A binder for this site on a bacterial putative pterin-4-alpha-carbinolamine dehydratase has to cover greasy leucine and methionine side chains while accommodating the glutamates and glutamine beside them. On this largely helical surface, burying one kind of group risks stripping water from the other.

Target sequence: MLDELRCEACSAGAIGLTSEEQQQLLSELDGWALIHRDGIAQLEKRYRFKNFKQAWAFSNQIAELAEQEFHHPAILLEWGNVTVTWWSHSIKGLHKNDFICAAKCDALT

Starting nanobody: QVKLQQSGGGLVQPGGSLRLSCAASESSIIILSAGWYRQAPGNQRELVATINRYGRTKYADSVKGRFTISRDNAKNTVYLQMNNLEPGDTAVYYCNLLVVDSRETLDFYWGQGTQVTVSS

The two are predicted to dock like this:
Amino acid sequence: MLDELRCEACSAGAIGLTSEEQQQLLSELDGWALIHRDGIAQLEKRYRFKNFKQAWAFSNQIAELAEQEFHHPAILLEWGNVTVTWWSHSIKGLHKNDFICAAKCDALT
Amino acid sequence: QVKLQQSGGGLVQPGGSLRLSCAASESSIIILSAGWYRQAPGNQRELVATINRYGRTKYADSVKGRFTISRDNAKNTVYLQMNNLEPGDTAVYYCNLLVVDSRETLDFYWGQGTQVTVSS
């Protein structure tokens, strides 16, 4: 359901999510973790694959998704793994777009 | 514009039960997740229970086994059944709904609050 929504514009003035709002949005996802890196709340998931070619293909799909939504994650490609991390740079934290994009990543598999 | 209507609070003796309701005003919406929160005077608001769109629930330790959150999607309504109430449950209870409205806009909405008082 989240995966069917559109990302909206997120300017530097956009209001970030409270921790309660983050937990409610997180409850709509599977396998995603709320983490903090350098004081910034982020949404992260590790996807496993049988080999590098499968992981590579998935990472390209994530990159294409990011371009379509004009919202970009960190993508870590390893043998058999892709780790995807979403946050909104303009607000240094989490926005509803990060959860929408996380759901869209899951819809790719 | 989505509006929430809460009902079902009041005064009850210890050991008693109450059922809180939270209904969304529009019929063409989708409630994704819902939560019940409470705030006693002088305290921060605390999470009591949540339910996601798939029916998965989560409860604060202080209410596990006594409270049950549920939803009726046909009525766009969320409930909190509160059993074996204790004086420590006295608070204003708020519902919070994560809603996709008819314009496909995702947002959170809060109810107006319902007083629950447990008094011997």

Residues are numbered sequentially along each chain, with no antibody scheme. Every structure here, and every gain or loss in binding, is a computational estimate and not a measurement.

In the starting binder, Ile30 and Leu32 of CDR1 cover the target's Met1, with Leu32 also reaching Leu2 and Glu28. Binder residues Ser33, Tyr37 and Asn96 hydrogen-bond to the target's Gln24, while Asn52 and Arg53 of CDR2 meet its Ser27 and Glu28. CDR3 lays Leu98, Val100, Leu106 and Phe108 across the target's Leu2, Leu5 and Leu25. Each design is made from, and compared with, the best design so far, initially this one.

With L106M/F108L, the binder likely ranks far below the starting design. In CDR3, Met106 keeps the leucine's contacts and adds the target's Leu25 and Ile100. Leu108, however, reaches only Glu21, where the phenyl ring also covered Gln24 and Leu25. Losing that broad face may be the cost, though the edits are not separated.

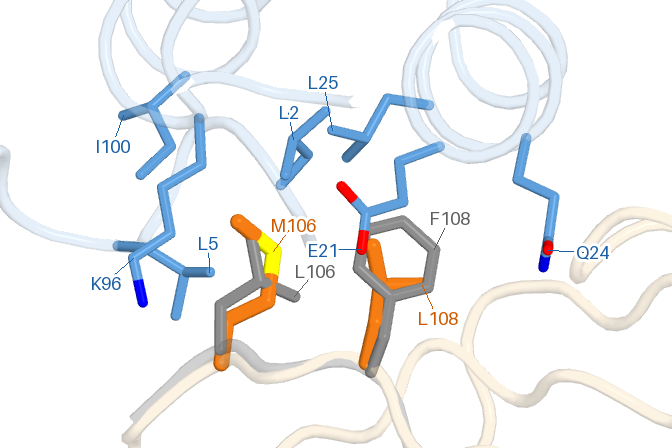
L106M/F108L near target Leu2, Leu5, Glu21, Gln24, Leu25, Lys96 and Ile100, with old side chains gray, new ones orange and target residues blue. Here and below, any dashes link polar atoms that lie close in one sampled model; some don't hold up in repeat predictions, and the text doesn't count them.

N52T/L98I is a predicted regression from the starting design. Thr52 touches the target's Ser27 and Glu28 but lacks the asparagine's hydrogen bond to the Ser27 backbone. Ile98 keeps the target's Leu25 and adds Gln24, which the binder's Phe108 leaves. The added contacts may not repay the lost bond.

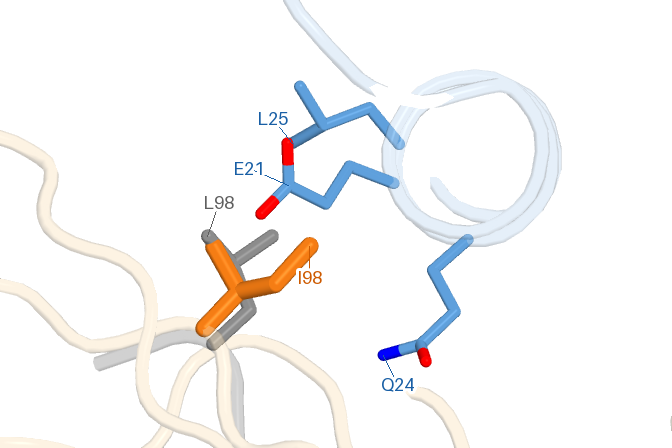
L98I beside target Glu21, Gln24 and Leu25.

The sequence containing L32S is predicted to bind much more loosely. Serine hydrogen-bonds to the target's Glu28 but gives up the leucine's cover of Met1 and Leu2. A polar bond that must compete with water seems a poor exchange for buried hydrocarbon.

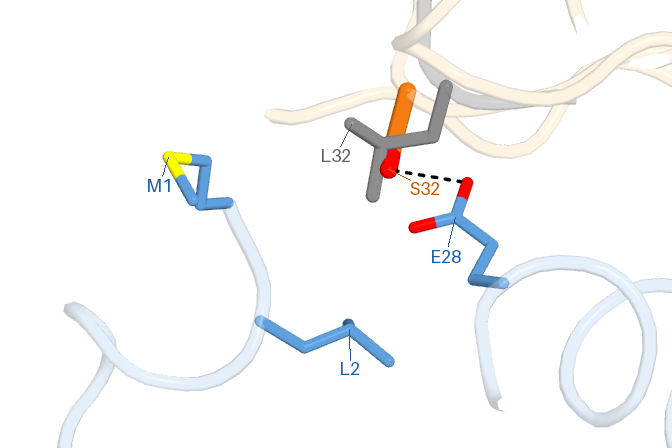
L32S beside target Met1, Leu2 and Glu28.

G35F/Y54S greatly weakens predicted binding. Phe35 presses against the target's Gln24, which glycine only grazed, and Ser54 drops the tyrosine's faint contact with Glu28. The binder's Ser33 switches its hydrogen bond from Gln24 to Glu28, and its Asn52 leaves Ser27. The new ring may be prying these neighbours away.

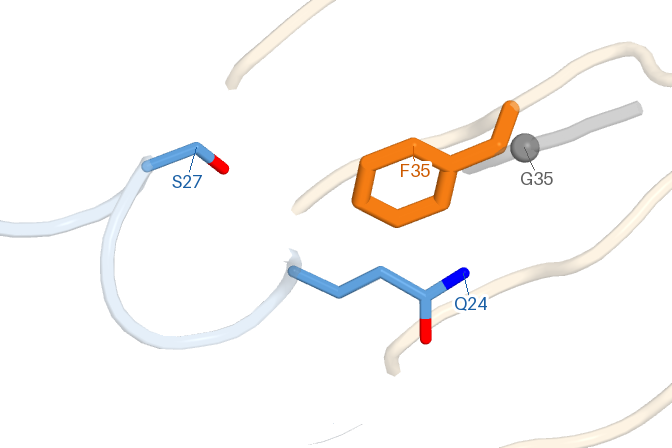
G35F beside target Gln24 and Ser27.

With S33T/V100K, the binder likely ranks far below the starting design. Ser33 had bonded to the target's Gln24, and Val100 lay against its Leu5. The new complex cannot be placed reliably, so contacts offer no explanation, though a charged lysine is a plausible mismatch for leucine.

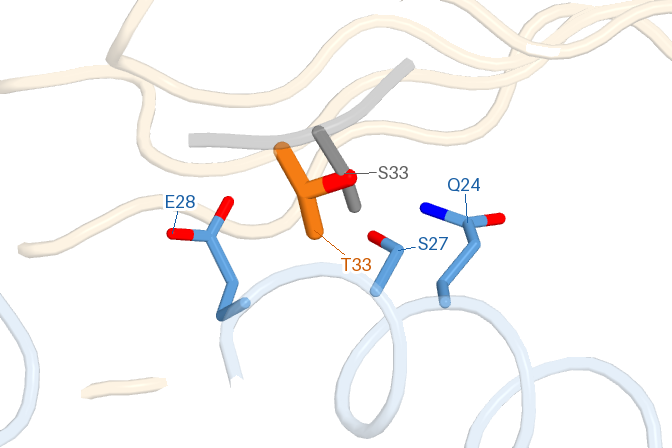
S33T beside target Gln24, Ser27 and Glu28.

L32K is a large predicted regression, and its binding geometry is uncertain. Lysine might seem suited to the target's Glu28, but the leucine it replaces also covered Met1 and Leu2, which are probably poor surroundings for a charge.

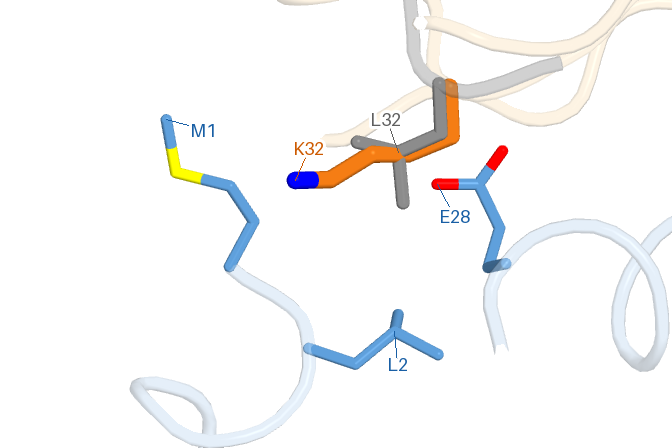
L32K beside target Met1, Leu2 and Glu28.

The sequence containing Y54I/L98Y is expected to bind far more loosely. The binder's Tyr54 only brushed the target's Glu28, whereas its Leu98 sat against Leu25. Tyrosine may be too bulky for that seat, but no dependable arrangement emerges to show it.

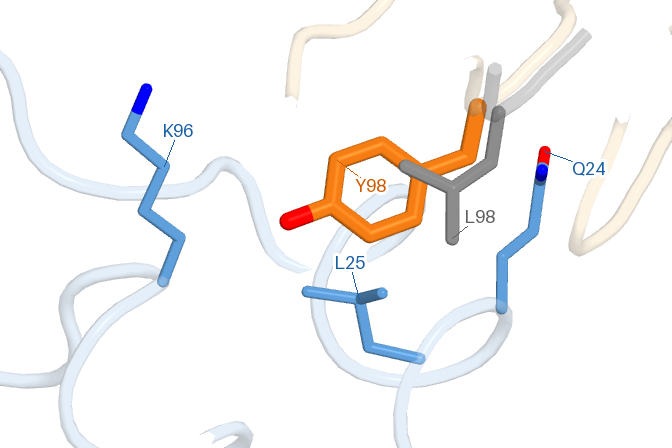
L98Y beside target Gln24, Leu25 and Lys96.

L32M/S33T weakens predicted binding. Met32 retains the target's Met1, Leu2 and Glu28, and Thr33 bonds to both the side chain and backbone of Gln24. Elsewhere, the binder's Leu106 loses Leu2. The contacts explain little, although the drop is smaller than with serine or lysine at 32, consistent with a need for nonpolar bulk.

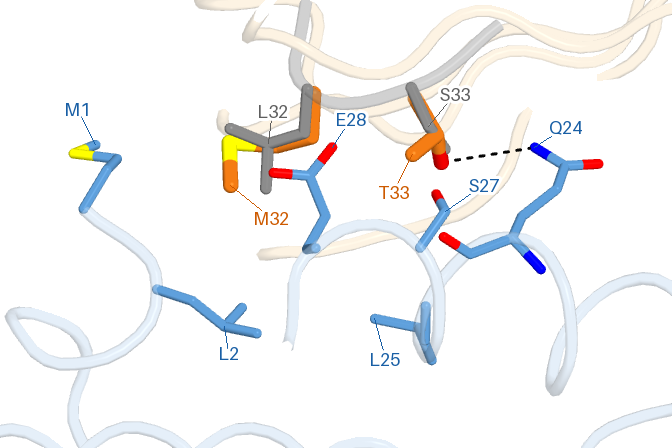
L32M/S33T beside target Met1, Leu2, Gln24, Leu25, Ser27 and Glu28.

With G35I/R53V, the binder likely ranks below the starting design. Ile35 gains contact with the target's Gln24, but the binder's Tyr37 loses its hydrogen bond there. Val53 keeps the arginine's contacts with Met1 and Glu28, including the backbone bond. Either crowding at Gln24 or removing a positive charge near Glu28 could be responsible.

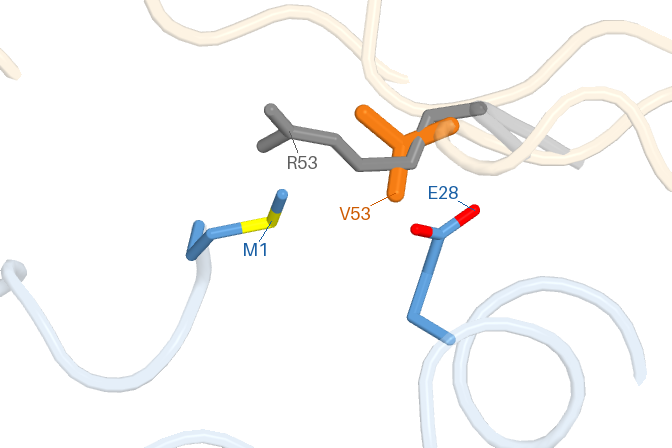
R53V beside target Met1 and Glu28.

L32S/N52P is a large predicted regression. Ser32 again trades the target's Met1 and Leu2 for a bond to Glu28. Pro52, which has no hydrogen-bond donor, loses the link to the Ser27 backbone. L32S alone is already very costly, so proline's share is unknown.

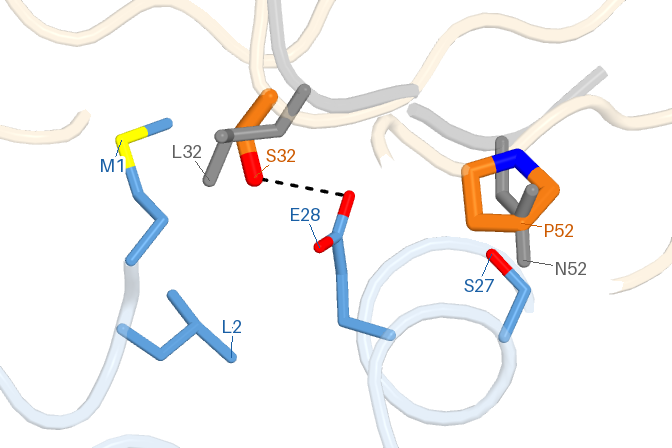
L32S/N52P beside target Met1, Leu2, Ser27 and Glu28.

The sequence containing S102T/E104R is predicted to bind more tightly and becomes the best design so far. In CDR3, Glu104 only skimmed the target's Leu5. Arg104 rests against it, forms a salt bridge with Glu4 and bonds to that residue's backbone. Position 102 has no lasting contact before or after, so the charge reversal is the likelier cause. Both edits carry forward.

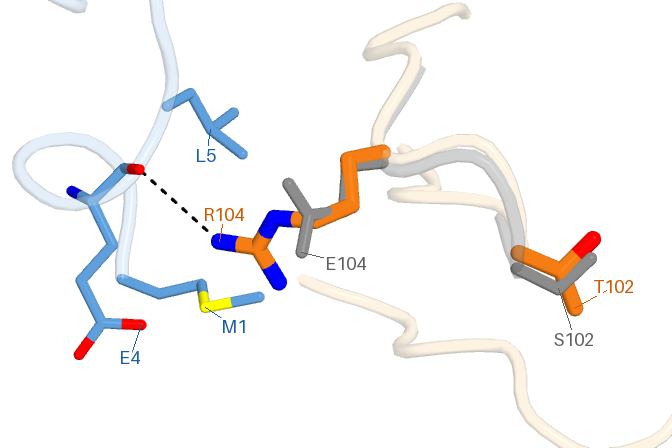
S102T/E104R near target Met1, Glu4 and Leu5.

K58T/L98V weakens predicted binding relative to this new best. Thr58 loses only a glancing contact with the target's Gln23. The shorter Val98 touches Gln24 instead of Leu25, and although the binder's Leu106 picks up Leu25, it lets go of Ile100. Leucine's reach and shape appear to suit position 98.

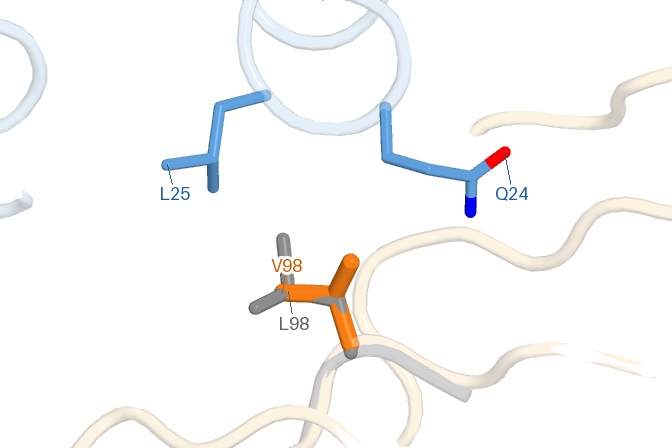
L98V beside target Gln24 and Leu25.

With V100T/D107N, the binder likely ranks far below the best design so far. In that design, Val100 touches the target's Met1 and Leu5, and Asp107 forms a salt bridge with Lys96. Thr100 keeps only Leu5, neutral Asn107 loses the bridge, and the binder's Arg104 comes close to the target's like-charged Arg6. Any of these could contribute.

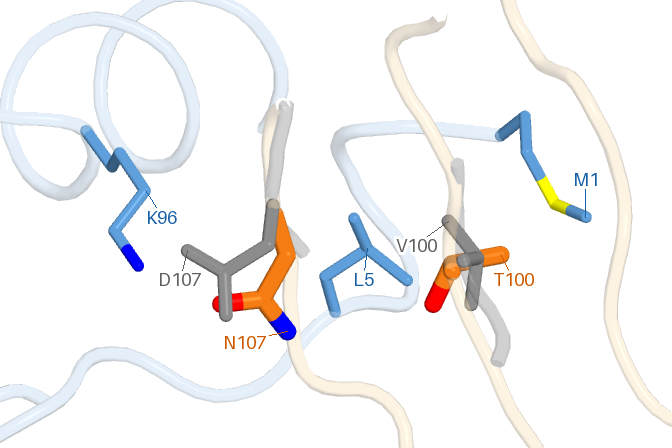
V100T/D107N beside target Met1, Leu5 and Lys96.

L32A is a large predicted regression. Alanine hardly reaches the target's Met1 and Glu28 and misses Leu2, while the binder's Ser33 loses part of its hold on Gln24. Since alanine adds no polarity, position 32 seems to need size as well as hydrophobicity.

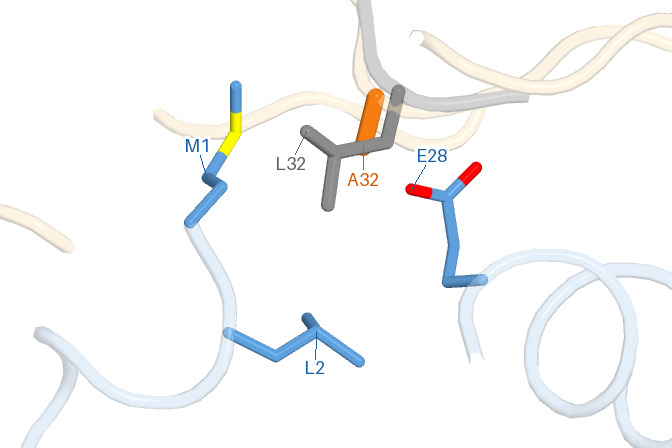
L32A beside target Met1, Leu2 and Glu28.

The sequence containing I30M/S33L is expected to bind more loosely. Met30 scarcely meets the target's Met1, which isoleucine covered. Leu33 cannot make serine's hydrogen bonds to Gln24 and lies against Glu20, Glu21 and Gln24. The binder shifts, its Tyr37 reaching the target's Thr18 and its Leu32 leaving Leu2 and Glu28, which suggests that Ser33 helps set the alignment.

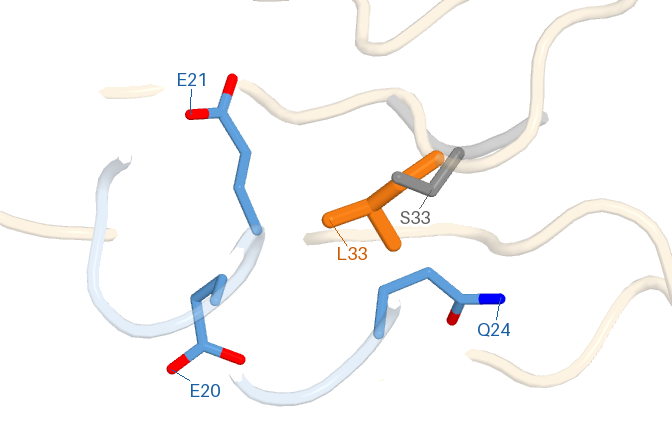
S33L beside target Glu20, Glu21 and Gln24, with the old binder laid onto the new pose.

S33Y/G35Y greatly weakens predicted binding. Two large rings replace the small CDR1 residues facing the target's Gln24, removing the serine that bonded to it. Crowding is a reasonable guess, but the modelled placement is too uncertain to confirm it.

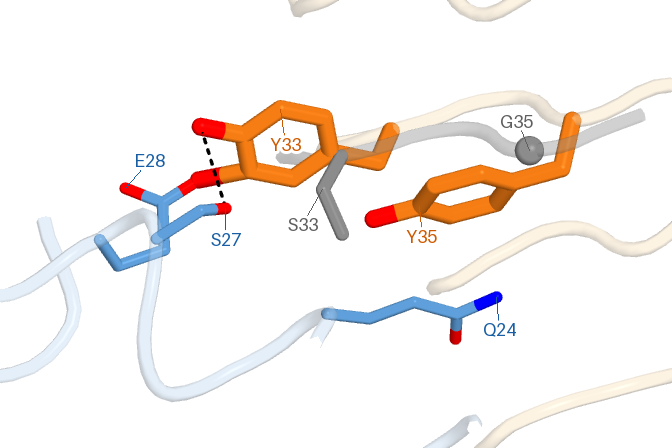
S33Y/G35Y beside target Gln24, Ser27 and Glu28.

With Y54R/T105R, the binder likely ranks above the best design so far, and both edits are kept. In CDR2, Arg54 replaces tyrosine's marginal contact with the target's Glu28 by a salt bridge to Asp30. In CDR3, Arg105 just reaches Glu8, where threonine had no stable contact. Both add positive charge near acidic residues, so the credit may be shared.

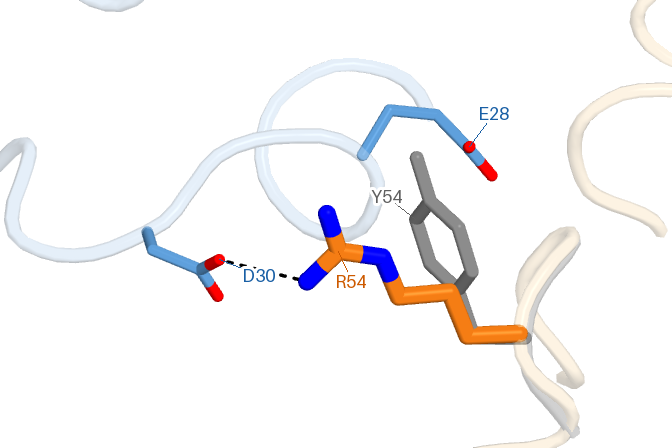
Y54R beside target Glu28 and Asp30.

G35V is a predicted improvement and becomes the best design so far. Valine fits against the target's Gln24, and the binder's framework Arg45 gains a salt bridge with Glu20. The binder's Ser33 rearranges but stays bonded to Gln24, while its Leu32 loses Glu28. Valine apparently fills space that glycine left empty. Isoleucine and the aromatics may overfill it, though each came with another edit.

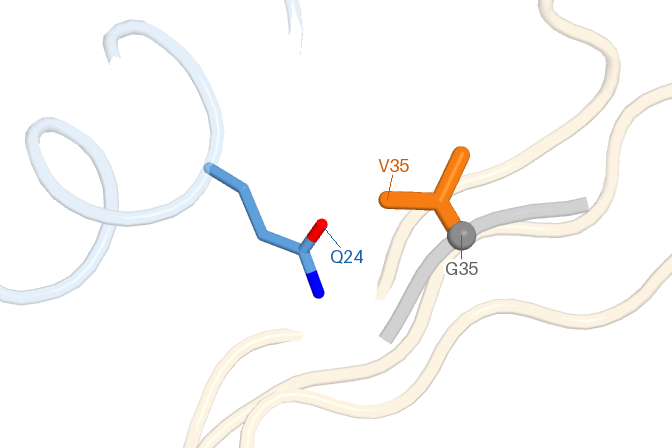
G35V beside target Gln24.

The sequence containing S33V/N96S is predicted to bind more loosely. Val33 touches the target's Glu28 and abandons serine's bonds to Gln24. Ser96, replacing an asparagine that by now only grazes Gln24, bonds to it, as does the binder's Tyr37. Yet its Asn52 leaves Ser27 and its Leu32 leaves Leu2, so bonding to Gln24 from elsewhere may not hold CDR1 and CDR2 in place.

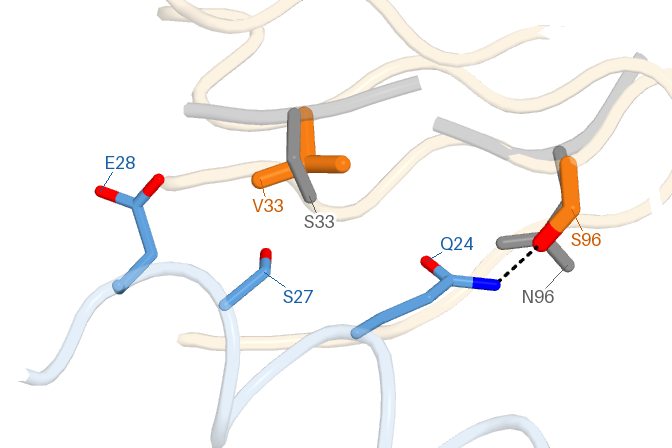
S33V/N96S beside target Gln24, Ser27 and Glu28.

The best design overall carries G35V/Y54R/S102T/E104R/T105R. It is predicted to bind far better than the starting nanobody, and its interface is modelled with confidence.

Final sequence: QVKLQQSGGGLVQPGGSLRLSCAASESSIIILSAVWYRQAPGNQRELVATINRRGRTKYADSVKGRFTISRDNAKNTVYLQMNNLEPGDTAVYYCNLLVVDTRRRLDFYWGQGTQVTVSS

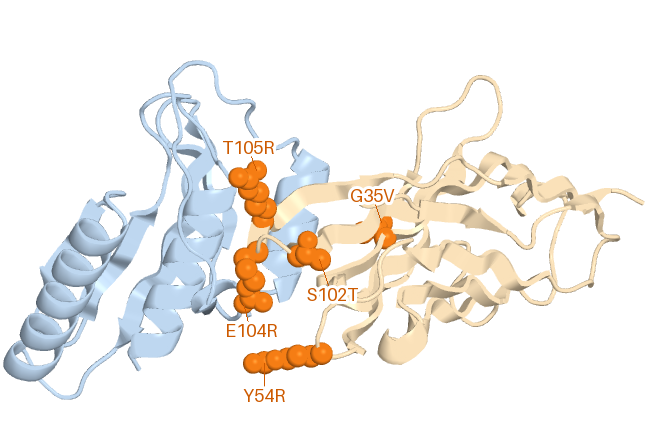
The whole final complex, with the target pale blue, the binder pale orange and side chains that differ from the start as orange spheres.

The predictions favor a binder that keeps the target's Met1, Leu2, Leu5 and Leu25 under well-fitted nonpolar side chains. The clearest case is leucine at binder position 32, where small or charged replacements are very costly. Ile30, Leu98, Val100, Leu106 and Phe108 complete this cover, although the evidence for them comes from paired edits.

At the target's Gln24, they favor a small hydrogen-bonding serine at binder position 33 and a compact valine at 35, with Asn52 bonding to the nearby Ser27 backbone. Around the acidic rim, they favor arginines: binder positions 104, 54 and 45 can pair with the target's Glu4, Asp30 and Glu20, though the Arg54 bridge does not persist in the final model. The target's Lys96 takes a backbone hydrogen bond from Leu106 and, in some models, a salt bridge from Asp107.

The changes to avoid, by these predictions, are aromatic rings at binder positions 33, 35 and 98, polar groups in the hydrophobic cover, and edits that add contacts at the expense of the existing hydrogen bonds to the target's Gln24 and Ser27.